The binder covers a mostly helical surface of an archaeal zinc-finger domain-containing protein, where nonpolar side chains lie among charged ones and short loops border the helices. It is a nanobody of 117 residues, numbered sequentially along the chain rather than by an antibody scheme. All structures and binding outcomes here come from a model, and none is measured.

Target sequence: MSQREELEKLAKACEECSGKDTASLDEHLEKCPVCREYKMKAEKINQMMEAVHMLASKPDEERRKILSARMEQFASMPEDKRITAISDMLDSIAELSEEDRIKIAKTRTDIITSLPEQKKEVLMGTLKKVIAGWTHDRKMMEKQAVMAATQDYFILKRMIVRMMFKNMLE

Starting nanobody: EVQLVESGGGLVQTGGSLRLSCTASGSFVPFFSMGWYRQVPGTQYELVAGISLRGKTRYEDSVKGRFTISRDNAKNTLYLQMNSLKPEDTGMYYCAGRAFGYTKDSWGQGTQVTVSS

A model of the two together, with the target as the first chain:
Amino acid sequence: MSQREELEKLAKACEECSGKDTASLDEHLEKCPVCREYKMKAEKINQMMEAVHMLASKPDEERRKILSARMEQFASMPEDKRITAISDMLDSIAELSEEDRIKIAKTRTDIITSLPEQKKEVLMGTLKKVIAGWTHDRKMMEKQAVMAATQDYFILKRMIVRMMFKNMLE
Amino acid sequence: EVQLVESGGGLVQTGGSLRLSCTASGSFVPFFSMGWYRQVPGTQYELVAGISLRGKTRYEDSVKGRFTISRDNAKNTLYLQMNSLKPEDTGMYYCAGRAFGYTKDSWGQGTQVTVSS
């Protein structure tokens, strides 16, 4: 189902633009602030989806470099912006295949375990707040990804990382 | 705040069909994954069917082949077509989803589905 078809249905269903000019979709989207805002948010979701797909497709070294820079940016944000940014990114990652989710989860846990304690606490504290708003099935999806991502850690690291996430994902 | 409103529940005989609808109200904002949940008395909510932003579906084993989830992203509307209904399908059905830019799921008030023998 194409994005254009969805926008055309939006334009037809939009009561706020009620029928003055139905000549073209593009003209409608210019004149209706409700539809324009929706289009802008939908485009941002698509950009995030492309970014997480690309991140998953990169070789491990490149993925680590990109994600490490992104996590540094998150750690520098005010908490309320950080919560929203991390929540949106995790919701985008949840749209990926299981294989791709595991690749990203593995890179994320590798980075977190090597971060300075202060940054680790900031990011894990934010993650705890984001996860508190999840349904049980969403928590289980993430738990499965963490279990798979840490499967090949040596035993002590595996236990420590799994303990960090287990208390959030029960 | 985004609110979800369910409709289409009711009383139906075994073997019958119902179509549930769930529409976002208040804010017109795109959603990530959405789903239908049901609550069996004395238990937690269980996912009945889920659909991703790109249309990938998931079903509880007991409803596979009988239920079909779909979504209309332009209308922020989620559907559940329920065929070949059984008494075991009786329950309160809720839709839920995560709106872009929000940090917790939006939930509906629920719609009752009752399947008589």

At the start, the binder's CDR1 loop lies against target Y38, I45 and D91, CDR2 reaches E95, and CDR3 meets K44, I45 and the stretch from I83 to D91. Each trial alters the current lead, initially this design, and is compared with it. Substitutions are always in the binder, and the residues they contact are the target's.

Trial 1 combines V29F in CDR1 with Y102A in CDR3. V29 only grazes Y38 and K41, as Y102 does S87 and D88. Computed binding goes down sharply, and the model cannot place the variant reliably. Such light contacts do not explain the loss.

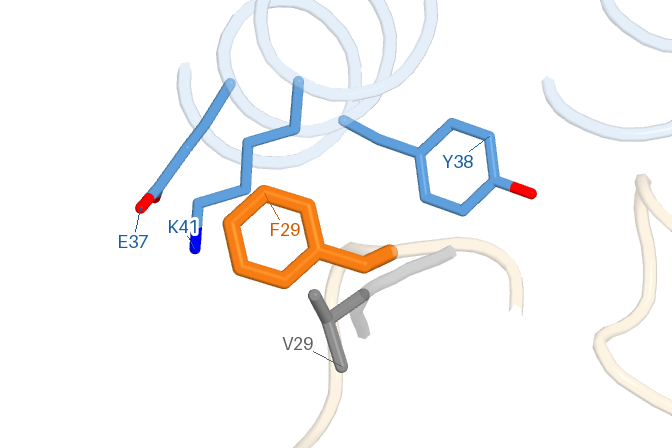
V29F laid onto the earlier pose near target E37, Y38 and K41, with the old side chain gray, the new one orange and the target blue. In every panel, a dashed line is a polar contact in that particular model; only those that persist from model to model count as bonds in the text.

Trial 2 makes P30S, R98L and G101S. P30 rests on Y38, K41, A42 and I45. In CDR3, R98 forms a salt bridge with D91 and hydrogen bonds to S87 and the G133 backbone, while the backbone of G101 bonds to D88. Predicted binding is greatly reduced, with no dependable pose. Leucine cannot replace arginine's polar bonds, a plausible cost, though either serine may contribute.

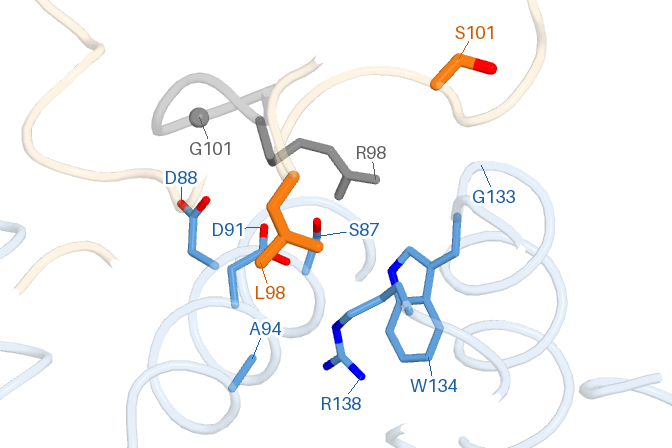
R98L and G101S laid onto the earlier pose near target S87, D88, D91 and G133.

Trial 3 pairs F32I in CDR1 with R58D in CDR2. F32 lies against I45, D91 and S92, and R58 brushes M141. The variant is far less likely to bind, by the model, and its position is uncertain. Lost aromatic bulk and reversed charge cannot be told apart as causes.

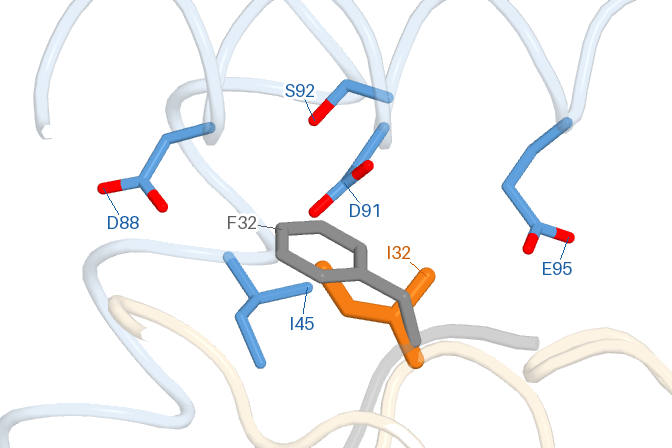
F32I beside target I45, D91, S92 and E95.

Trial 4 brings P30L, Y102D and D105P. P30 sits in the patch between Y38 and I45, Y102 skims S87 and D88, and D105 in CDR3 skims G133 and T135. The set is computed to be highly unfavorable and yields no trustworthy complex. An aspartate near target D88 could be repelled, and proline could distort CDR3.

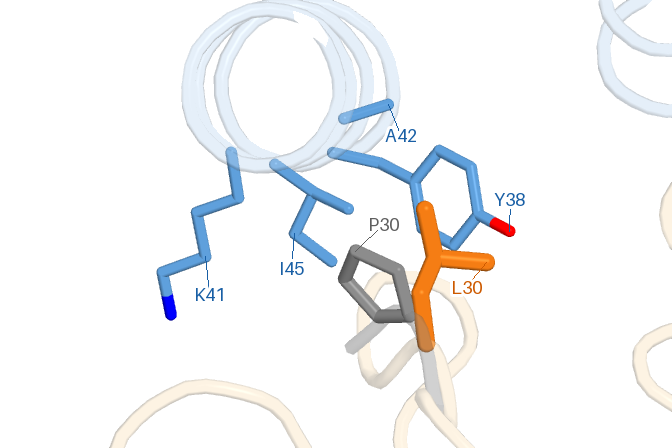
P30L laid onto the earlier pose by target Y38, K41, A42 and I45.

Trial 5 tests F32H, R98S and T103N. F32 covers I45, D91 and S92, R98 pairs with D91, and T103 in CDR3 leans on I83 and T84. Computed binding goes down, and no clear pose emerges. Serine gives up the salt bridge and histidine is more polar against I45, so either might be responsible.

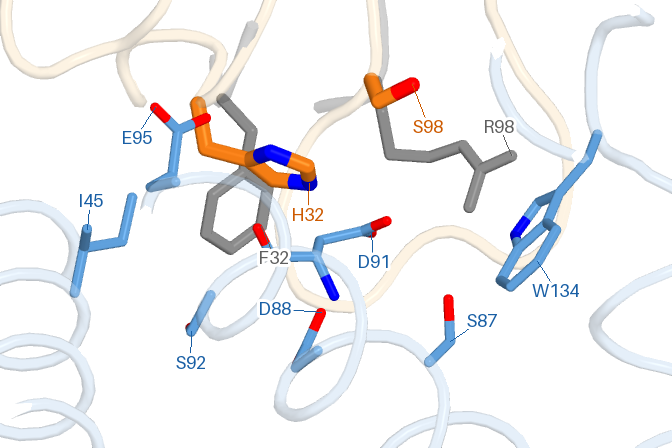
F32H and R98S laid onto the earlier pose near target I45, S87, D91 and S92.

Trial 6 joins P30L, F32I and T103P. The old residues contact the Y38 to I45 patch, the I45, D91 and S92 group, and I83 and T84, respectively. Predicted binding is improved, and this becomes the current lead. L30 keeps proline's partners, I32 trades S92 for E95, and P103 retains I83. R98 now also presses against D91, although binder S33 and L53 lose their hydrogen bonds to E95. The aliphatic side chains may fit well around I45, and proline may steady CDR3. P30L and F32I each appeared in a losing set, so their company evidently matters.

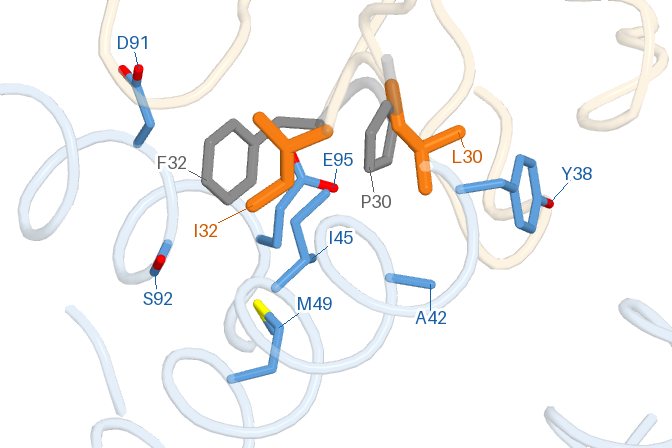
F32I and P30L against target Y38, A42, I45 and D91.

Trial 7 introduces L30V, S33I and P103E. L30 occupies the Y38 to I45 patch, S33 in CDR1 scarcely reaches E95, and P103 touches I83. Together they are predicted to be very harmful, leaving the pose unresolved. Valine may be too short, and glutamate is an unlikely partner for nonpolar I83.

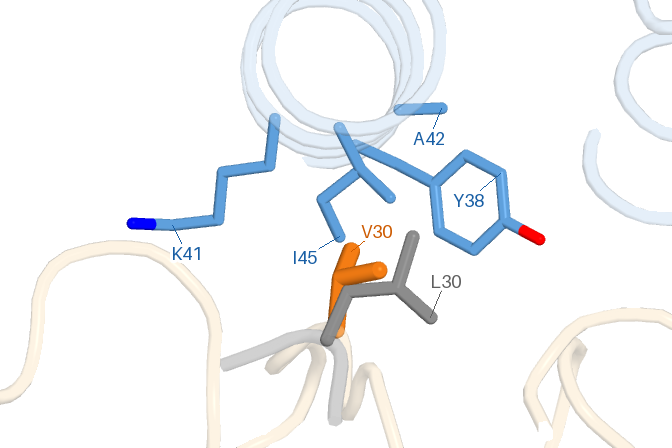
L30V laid onto the earlier pose by target Y38, K41, A42 and I45.

Trial 8 makes L30I, R54Y and P103I. L30 lies on Y38, K41, A42 and I45, R54 in CDR2 hydrogen bonds to N46, and P103 meets I83. Computed binding goes down steeply. Yet the new residues keep all these partners, and Y54 adds M49. Elsewhere R98 loses its bond to S87 and binder F100 leaves M48, hinting at a less well seated CDR3.

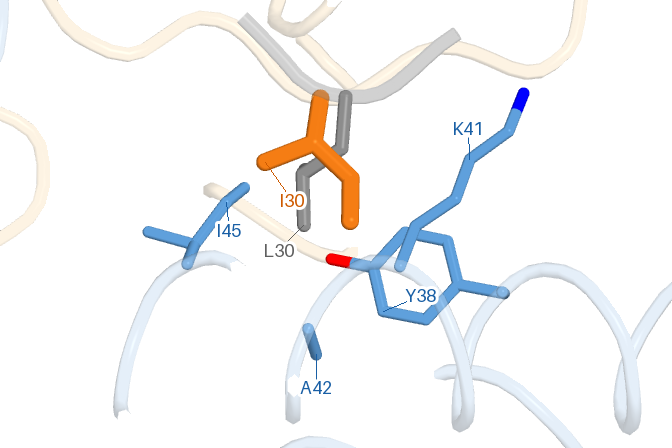
L30I against target Y38, K41, A42 and I45.

Trial 9 combines F28L, K104D and D105L. F28 in CDR1 rests on Y38, K104 in CDR3 has no lasting partner, and D105 grazes G133 and T135. By the model, the variant is much less likely to bind and has no reliable placement. Losing the ring against Y38 may matter, as may the altered charges in CDR3.

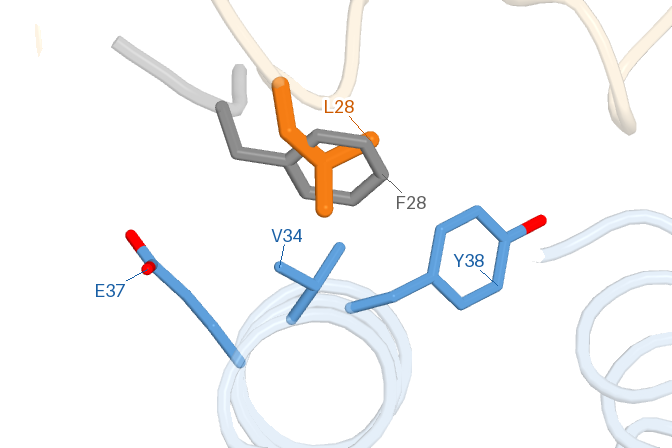
F28L laid onto the earlier pose near target V34, E37 and Y38.

Trial 10 tries F28H, S52D and K104H. F28 contacts Y38, S52 in CDR2 lies just within reach of E95, and K104 makes no regular contact. Predicted binding is strongly reduced, and the model settles on no pose. Aspartate would put negative charge beside E95, while histidine offers Y38 a smaller, more polar ring.

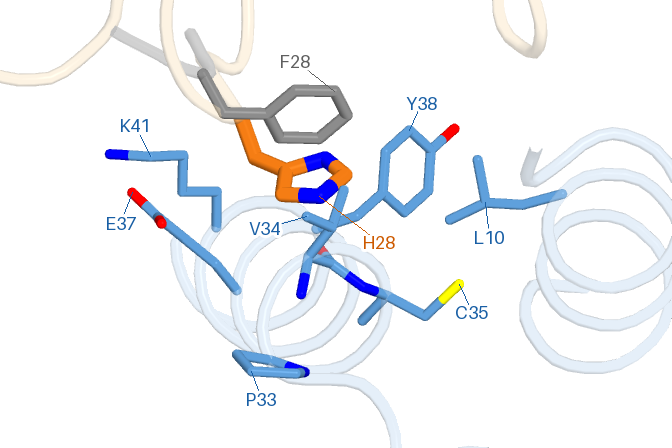
F28H laid onto the earlier pose near target L10, V34 and Y38.

Trial 11 applies F28I, V29F and A99Y. F28 leans on Y38, V29 has no consistent partner, and A99 in CDR3 brushes D88 and D91. The combination is computed to be very unfavorable, with no credible pose. Tyrosine could crowd the acidic site that R98 uses, and F28 is again lost.

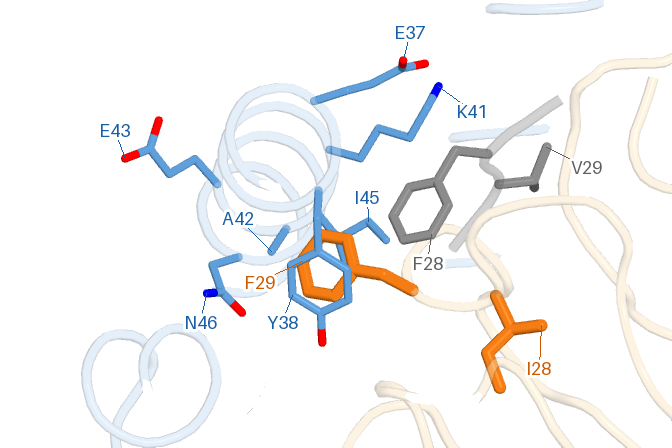
F28I and V29F laid onto the earlier pose near target Y38, K41 and I45.

Trial 12 pairs S33R with K56R in CDR2. S33 has only slight contact with E95, and K56 with L96. Computed binding goes up, and both are carried into the current lead. R33 forms a salt bridge with D91, and R56 hydrogen bonds to the backbones of E95 and L96. Binder D72 also gains a salt bridge with K9, and the F28 backbone bonds to K41. Arginine's reach and hydrogen-bond donors probably suit this oxygen-rich surface, outweighing the like charges of target R138 near R33 and R101 near R56.

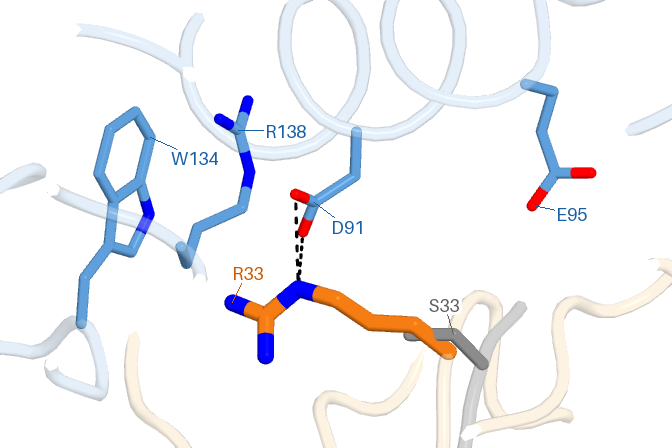
S33R among target D91, E95, W134 and R138.

Trial 13 makes L30I, I32H and G101H. L30 fills the Y38 to I45 patch, I32 touches D91 and S92, and the G101 backbone bonds to D88. The set is predicted to be severely harmful, and no firm pose results. Histidine may not fit where glycine approaches D88, but L30I and H32 have also featured in earlier losses.

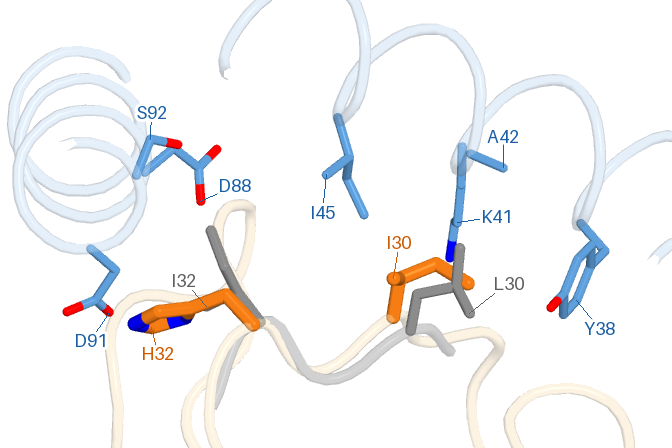
L30I and I32H laid onto the earlier pose near target Y38, I45, D91 and S92.

Trial 14 tests F28I and V29F. In this lead, F28 rests on V34 and bonds through its backbone to K41, which V29 grazes. Predicted binding is reduced. I28 keeps V34 but loses the K41 bond, and F29 adds nothing. R33 packs less against D91, and R98 loosens on S87, exchanging a bond to its backbone for one to its side chain. The CDR1 change may disturb neighboring contacts.

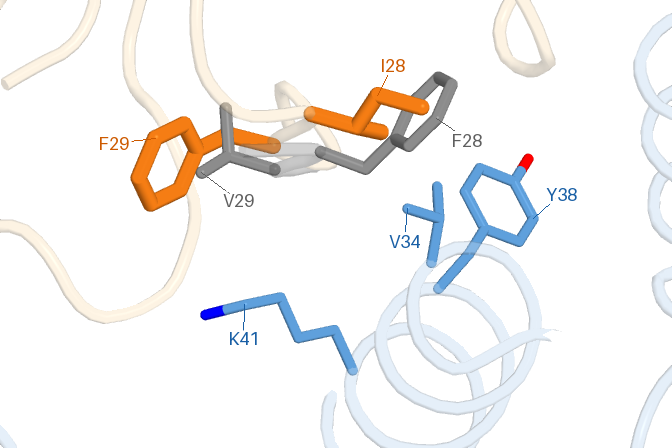
F28I and V29F beside target V34, Y38 and K41.

Trial 15 brings V29F, R58D and D105L. V29 skims K41, R58 now forms a salt bridge with D137, and D105 skims G133. This variant is more likely to bind, by the model, and becomes the current lead. The pose shifts. D58 hydrogen bonds to T135 and lies against R138, whereas F29 only brushes Y38 and L105 has no stable partner. L53 regains its backbone bond to E95, while the salt bridge from R33 to D91 and the bond from F28 to K41 go. The new contacts suggest that aspartate suits the site by R138, but it is not tested alone, and all three substitutions also occur in losing sets.

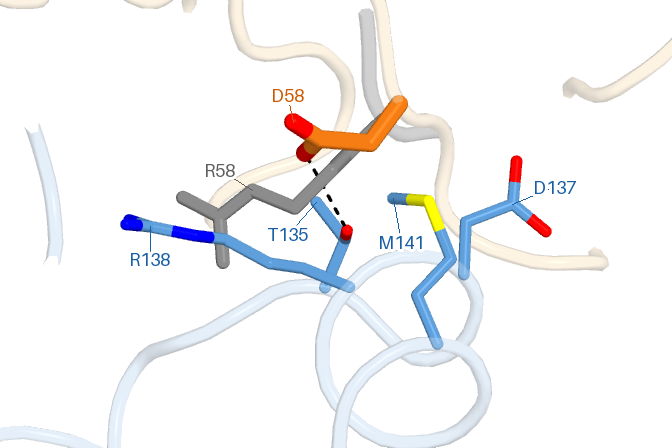
R58D, with the old binder laid onto the new pose, near target T135, D137 and R138.

Trial 16 combines S27A, Y59V and F100H. S27 in CDR1 grazes V34, Y59 in CDR2 bonds through its backbone to D137, and F100 in CDR3 spans K44, I45, M48 and D88. Computed binding goes down a long way. The pose moves, A27 and V59 lose contact, H100 keeps only I45 and D88, and R33 leaves D91 and R138. Histidine probably covers the nonpolar patch less well, and valine may displace the backbone that holds D137.

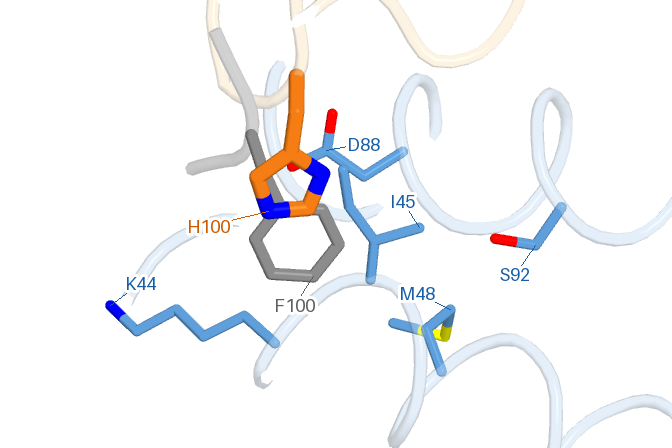
F100H beside target K44, I45, M48 and D88.

The best design is that of trial 15, carrying V29F, P30L, F32I, S33R, K56R, R58D, T103P and D105L. Its predicted binding is greatly improved over the start, and its modelled interface is confident.

Final nanobody: EVQLVESGGGLVQTGGSLRLSCTASGSFFLFIRMGWYRQVPGTQYELVAGISLRGRTDYEDSVKGRFTISRDNAKNTLYLQMNSLKPEDTGMYYCAGRAFGYPKLSWGQGTQVTVSS

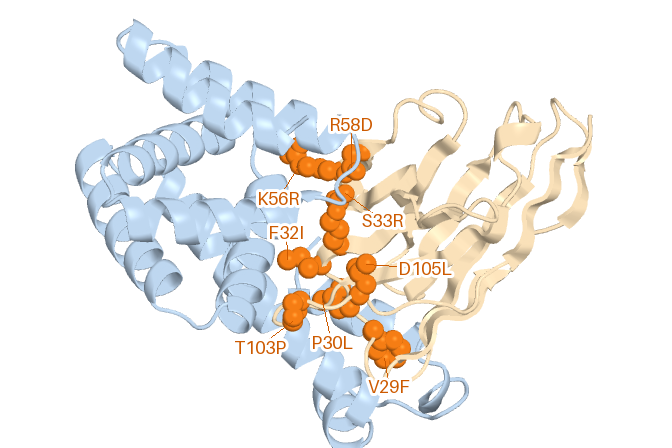
The whole final complex, target pale blue and binder pale orange, with side chains that differ from the start as orange spheres.

The predictions favor nonpolar cover around target I45: leucine at binder position 30, isoleucine at 32 and phenylalanine at 100, with proline at 103 by T84. Around the acidic D88, D91 and E95, they favor arginines at binder 33, 56 and 98, and glycine at 101 with its backbone bond to D88. Along target T135 to R138, the favored arrangement has binder D58 and the backbone of Y59 supplying hydrogen bonds, and framework K64 pairing with D137.

The predictions disfavor sets that replace binder F28, R98 or G101, put serine, valine or isoleucine at 30, put histidine at 32 or 100, or add acids at 52 or 102 beside the target's own. Every trial changes several residues, so these preferences are inferences from combinations, and a substitution that loses in one setting can belong to a gain in another.